Scientist: The target is cellular retinoic acid binding protein from Hypocreales, possibly just one domain of it: MQDVIVGKYRLSKTENFDAFLAEIGLGYIKRKLAQSTSPEITITRDGDRWTMVTSSALSTSEITFALGEDFPEDRQDGVSVTSNISADGNTTWTQTQKPGDGKDVTIVREFGERELRVTSTVGGVTANRVYERI

The starting binder is a nanobody: QVQLQESGGGLVQPGGSLRLSCIASGRTFSLVWMGWFRQVPGKERTFVSGIILALDTTYYVNSVKGRFTISRDRAKNTVYLQMNSLKPEDTAVYYCAAISYNFKHVYWGQGTQVTVSS

Backbone model:
């Protein structure tokens, strides 16, 4: 079960991400910069606690959480949100980010043997990103 | 707390060359990216070229690839834009920009005019 999730992933494909970033309120400059790098995701587990590190040449973020439990998250755009990541079956995580003052974001992560598919939605705008397991 | 100072703009004939410089001063240790945008009156600022400071990885808008080269002098905290084979459509105010780690701050220079007259 957890073997499918733990690992390291590198961005390989992206679709509609500029529109998603614009909808969350990210300005033109930051959108161009975010799209100039290819982030990597590293997922590890210690007991019932998960750690997800997303890193690129311009930034690094880290979240540590238990499934189903609210946790604070500082997004890379500078907005502080309340996040919750829940499992739907063995290989799907659904994350909600609630900024309090702003639009909620839903992130669905589908873990496969060779890839991680990430679907992000805000305000009716959906972006798709595919990471390859490395 | 970061100041950006551009220089090197001017008037040049089509096919000519110019080299823009941007010196960063102040609390520069947090900068991760520097680059150039340009603006034509009545239009928004658009990306031209950028460099990731830790990696020296360079990026260009398609319309300038092969003609413009971004580079840096680490010792001088300076980024350069070498502009060759200039065309009238390259006429704009060119702005230096810099971004701090995790996108905490975006800094802008004052701009330098580049005019390519036919």

How does it sit, numbering each chain sequentially rather than by antibody convention?

Colleague: It spans a helix and a strand. On the target helix, binder Phe37, Phe47 and Trp108 cover Tyr28, Ile29 and Lys32, while binder Trp33, Ile99 and Phe103 gather around Leu33. Binder Val32 and Ile52 meet the target's loop residue Leu58, and CDR3 runs alongside strand residues Ser59 and Thr60. All structures and outcomes here are computed, and none has been measured.

Scientist: What does Asn102Phe in the binder's CDR3 do?

Colleague: It ranks lower than the start. Asn102 pairs backbone to backbone with target Leu58, touches Ser59 and hydrogen-bonds to the Thr60 backbone. The mutant cannot be placed reliably, but a bulky ring probably suits this polar strand edge less than a small amide does.

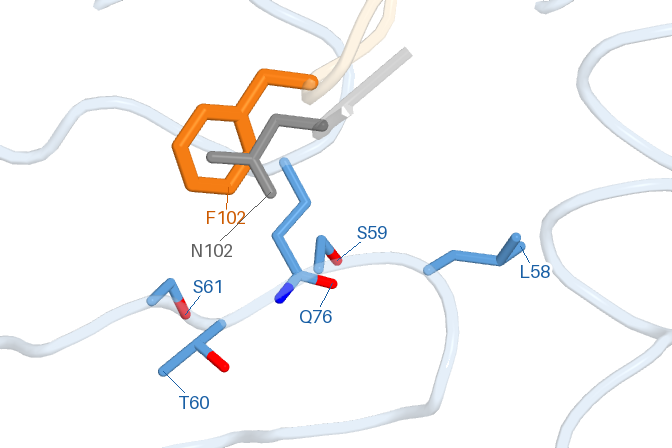
Asn102Phe near target Leu58, Ser59 and Thr60, with the old side chain gray, the new one orange and target residues blue. The close-ups each come from a single predicted structure, whose polar contacts are dashed; the discussion ignores those that don't recur across predictions.

Scientist: And Val32Ser in CDR1 with Tyr101Ala in CDR3?

Colleague: A predicted loss. Both original residues lie against target Leu58, and Tyr101 also touches Ser59 and hydrogen-bonds to Thr60. The new arrangement is uncertain, though both swaps remove nonpolar surface that could shelter the leucine.

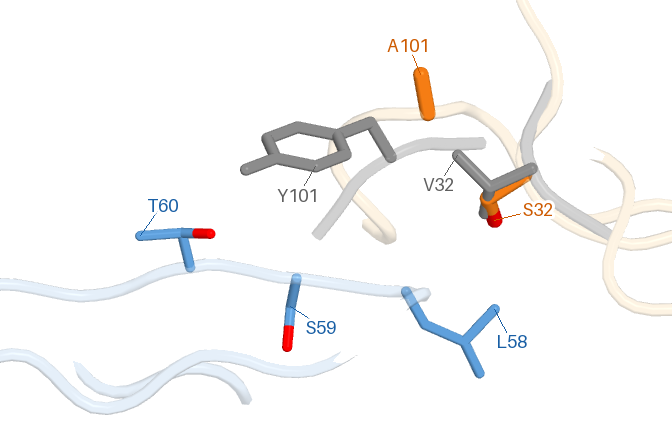
Val32Ser and Tyr101Ala, laid onto the earlier pose, beside target Leu58, Ser59 and Thr60.

Scientist: How about Tyr101His with Asn102Asp?

Colleague: That pair is expected to hurt. It alters both residues that hydrogen-bond to target Thr60, and no dependable pose emerges. Histidine offers a smaller ring, and aspartate trades a hydrogen-bond donor for a charge. Either could be responsible.

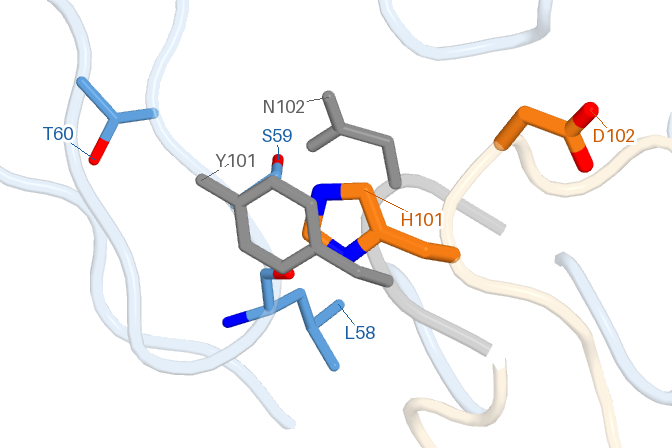
Tyr101His and Asn102Asp beside target Leu58, Ser59 and Thr60.

Scientist: What if Tyr59Asn in CDR2 accompanies Asn102Phe?

Colleague: The mutant is a poorer predicted binder, so the start remains the running best. Tyr59 rests on target Ser36 and hydrogen-bonds to its backbone, but the replacements' contacts are unresolved. Since Asn102Phe ranks lower alone, this says little about position 59.

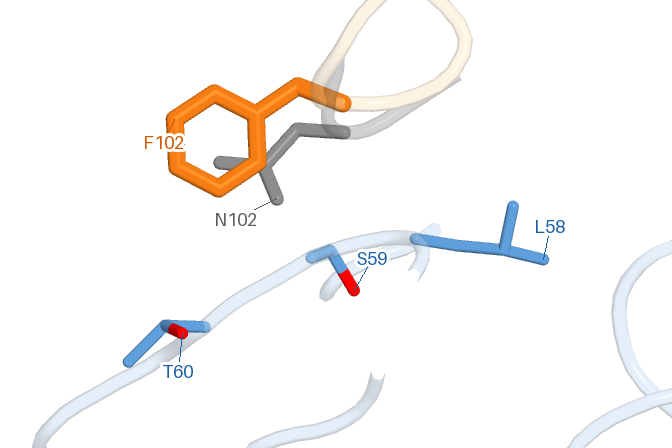
The Asn102Phe swap of this pair, near target Leu58, Ser59 and Thr60.

Scientist: And Tyr59Trp with Val106Trp in CDR3?

Colleague: A large predicted gain, and the new running best. Trp59 gives up target Ser36 and spreads across Ile29, Lys32 and Leu33. Trp106 settles against target Ile29, which valine only grazes. In the binder framework, Phe47 picks up Ile29, while Trp108 leaves it and Phe37 leaves Tyr28. Broad rings plausibly cover the helix's greasy face better, though neither swap can take sole credit.

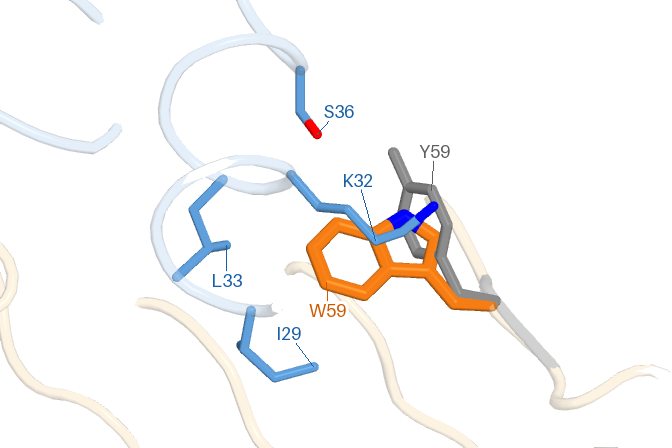
Tyr59Trp, with the old binder laid onto the new pose, beside target Ile29, Lys32, Leu33 and Ser36.

Scientist: From there, what about Ile52Ser in CDR2 with Tyr101His?

Colleague: It ranks far lower. In the running best, Ile52 touches target Leu33 and Leu58, and Tyr101 lies along Leu58 through Thr60. The mutant has no trustworthy placement, so thinner packing at these sites is only a guess.

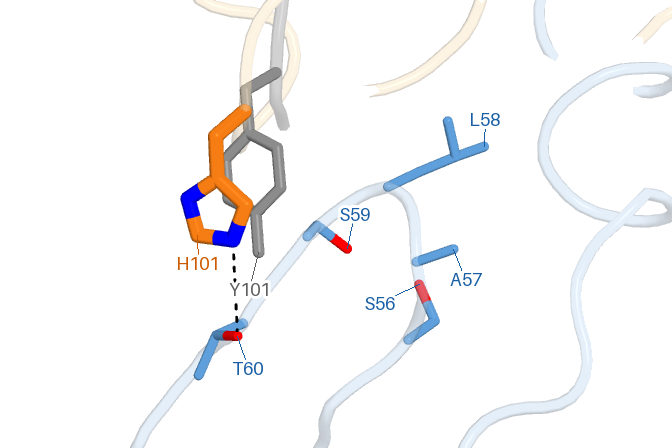
The Tyr101His swap beside target Ser56 through Thr60.

Scientist: What happens with Val32Ile?

Colleague: It is predicted to strengthen binding and joins the running best. Isoleucine touches target Leu58 just as valine does. Its extra carbon may fill the space more snugly, although no new partner appears.

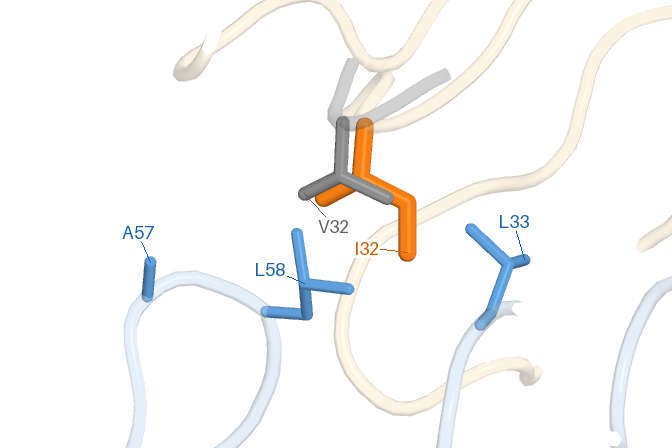
Val32Ile near target Leu33, Ala57 and Leu58.

Scientist: And Trp59Tyr with Tyr101Arg?

Colleague: Together they rank lower. Tyr59 keeps target Lys32 but loses Ile29 and Leu33. Arg101 still touches target Leu58 and Ser59, and hydrogen-bonds to Thr60 and the Ala57 backbone. Reduced helix coverage is a plausible cause, but arginine's effect cannot be separated out.

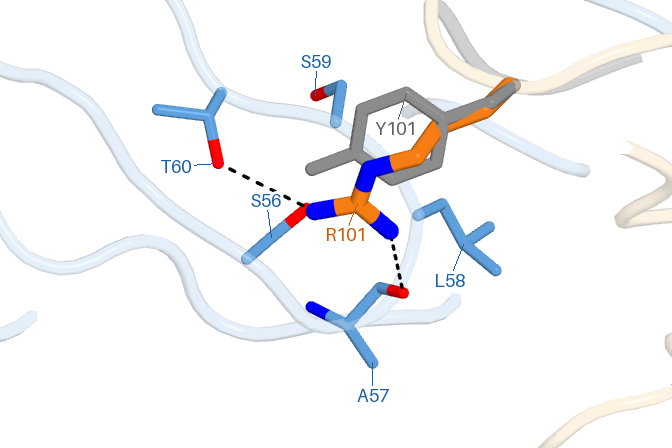
The Tyr101Arg swap beside target Ser56 through Thr60.

Scientist: How do Ile99Leu and Phe103Ile fare in CDR3?

Colleague: They bring a large predicted loss. Residue 99 shifts from target Ile29 and Leu33 to Lys30. Residue 103 keeps Leu33 and its backbone hydrogen bond to Lys30, but no longer reaches target Ala34 or Leu58. Both replacements are hydrophobic, so shape and reach appear to matter.

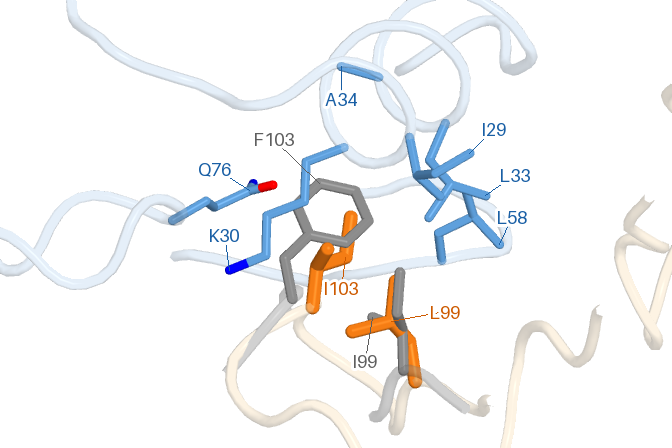
Ile99Leu and Phe103Ile among target Ile29, Lys30, Leu33, Ala34 and Leu58.

Scientist: What about Ile52Leu alone?

Colleague: It is expected to hurt badly. The side chain moves from target Leu33 to Leu58. Meanwhile, binder Ile99 loses Ile29 and Leu33, and binder Trp59 trades Ile29 for Ser36. Simply moving a branch point seems to unsettle the neighboring packing on the helix.

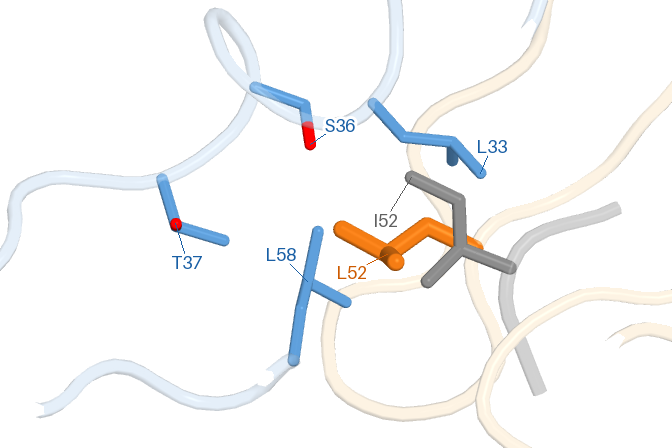
Ile52Leu near target Leu33, Ser36, Thr37 and Leu58.

Scientist: And Tyr101Phe with Asn102Ile?

Colleague: This mutant is predicted to weaken binding. The pair's hydrogen bonds to target Leu58 and Thr60 disappear. Phe101 only brushes Leu58 and Ser59, while Ile102 sits loosely near target Arg75 through Gly78. Binder Ile32 and Phe103 also lose Leu58, suggesting that CDR3 slides off the strand.

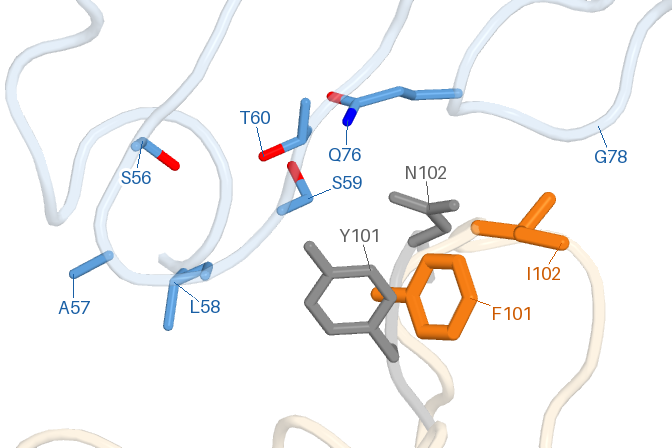
Tyr101Phe and Asn102Ile with target Ser56 through Thr60, Gln76 and Gly78.

Scientist: What does Tyr101Phe do by itself?

Colleague: It ranks about level, and the running best keeps tyrosine. Phenylalanine lies along target Leu58, Ser59 and Thr60 without the hydrogen bonds. The hydroxyl therefore looks dispensable, which points to Asn102Ile as the likelier problem in the previous pair.

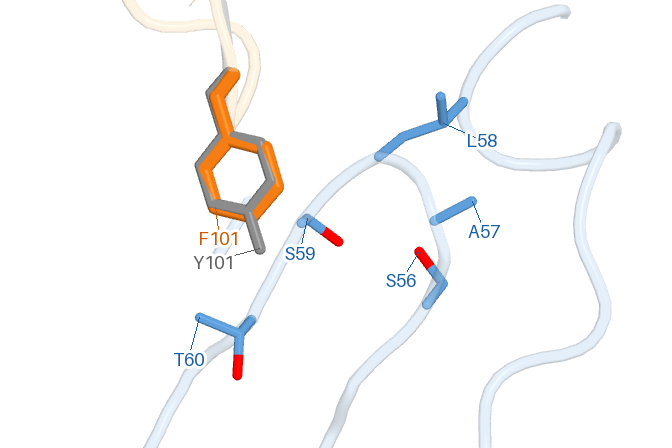
Tyr101Phe beside target Ser56 through Thr60.

Scientist: And Asn102Thr?

Colleague: A predicted loss. The backbone now pairs with target Gly78 instead of Leu58, and binder Tyr101 comes away from Leu58 and Ser59. Threonine is small and polar too, so asparagine's particular geometry may be what keeps the loop aligned.

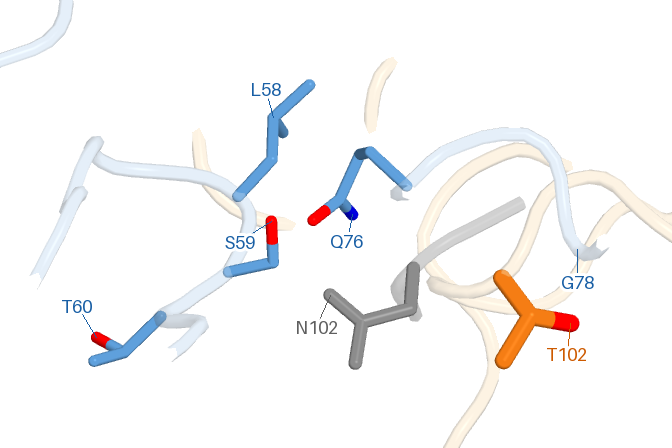
Asn102Thr with target Leu58, Ser59, Thr60, Gln76 and Gly78.

Scientist: How about Phe29Asp in CDR1?

Colleague: The ranking is essentially unchanged, and the swap is not kept. Neither side chain makes lasting contact with the target, which probably explains the tolerance. Binder Ile99 loses target Ile29 at no apparent cost.

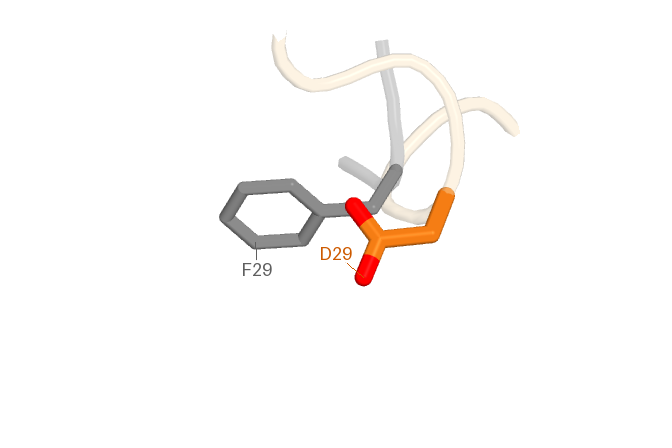
Phe29Asp, with no target residue close enough to draw.

Scientist: What of Trp33Met in CDR1 with Tyr101Asn?

Colleague: That is a much poorer predicted binder. Trp33 covers target Ile29 and Leu33, while Tyr101 lines Leu58 through Thr60. Removing both rings may loosen both sides of the interface, but the mutant's pose is too uncertain to tell.

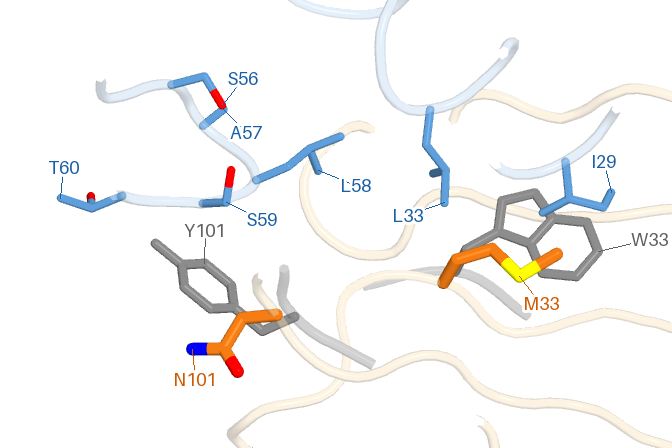
Trp33Met and Tyr101Asn with target Ile29, Leu33 and Ser56 through Thr60.

Scientist: And Asn102Asp with Phe103Leu?

Colleague: They rank far lower. Asp102 leaves the strand and hovers near target Gln76 and Gly78. Leu103 retains the backbone hydrogen bond to target Lys30 but none of the ring's packing, and binder Tyr101 loses Leu58 and Ser59. New contacts from binder Ile52 and Leu55 to Leu58 apparently cannot compensate.

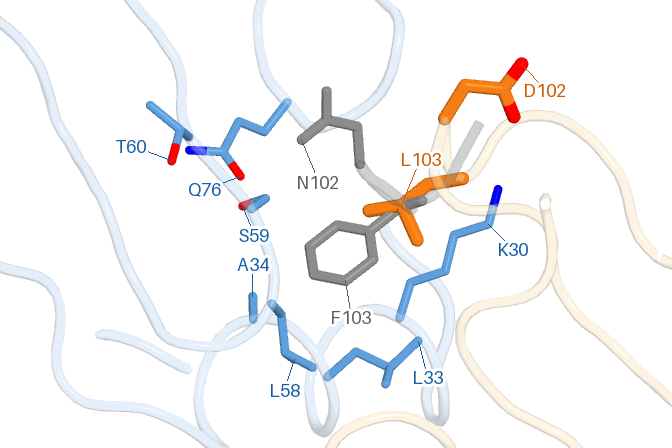
Asn102Asp and Phe103Leu among target Lys30, Leu33, Ala34, Leu58 through Thr60 and Gln76.

Scientist: What about Ala54Val with Leu55Tyr in CDR2?

Colleague: They are expected to help, and both enter the running best. Val54 reaches target Ala57, whereas alanine has no stable partner. Tyr55, like leucine, only skims target Ser36 and Thr37, and now Ala57 as well. Binder Tyr101 gains a hydrogen bond to the target's Ser59 backbone. Added packing on the loop may explain the gain, but neither swap appears alone.

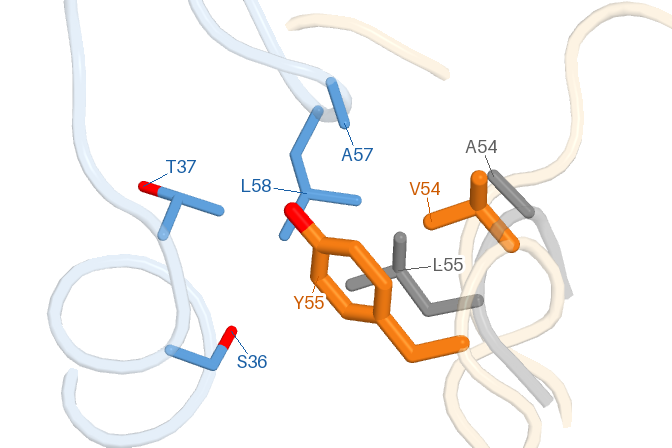
Ala54Val and Leu55Tyr near target Ser36, Thr37, Ala57 and Leu58.

Scientist: Which design is best overall?

Colleague: The one carrying Val32Ile, Ala54Val, Leu55Tyr, Tyr59Trp and Val106Trp. It ranks far above the start, with a confidently predicted interface: QVQLQESGGGLVQPGGSLRLSCIASGRTFSLIWMGWFRQVPGKERTFVSGIILVYDTTWYVNSVKGRFTISRDRAKNTVYLQMNSLKPEDTAVYYCAAISYNFKHWYWGQGTQVTVSS

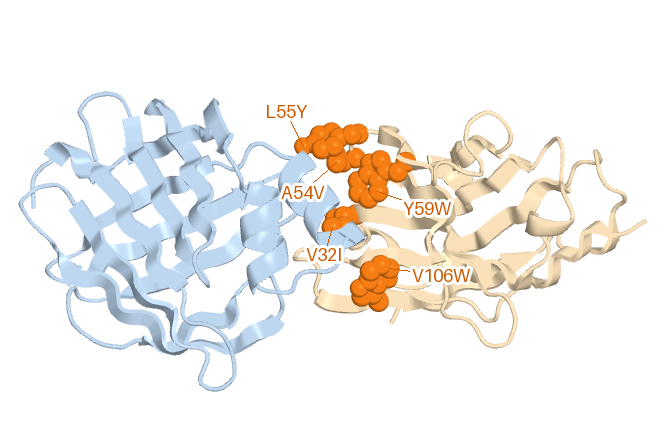
The final complex, with the target pale blue, the binder pale orange and side chains that differ from the start as orange spheres.

Scientist: So what does this target want from a binder?

Colleague: The predictions favor well-fitted hydrophobic cover over target Ile29, Leu33 and Leu58. On the helix, that means tryptophans at binder positions 33, 59 and 106, isoleucines at 52 and 99, and Phe103 bridging to Leu58. On the target loop, they favor branched side chains, with Ile32 against Leu58 and Val54 against Ala57. Several of these preferences rest only on paired swaps.

Along the strand, they favor tyrosine or phenylalanine at binder position 101 and asparagine at 102, hydrogen-bonded to the target backbone. They argue against replacing Asn102, shrinking the interface's aromatic rings, or treating leucine and isoleucine as interchangeable.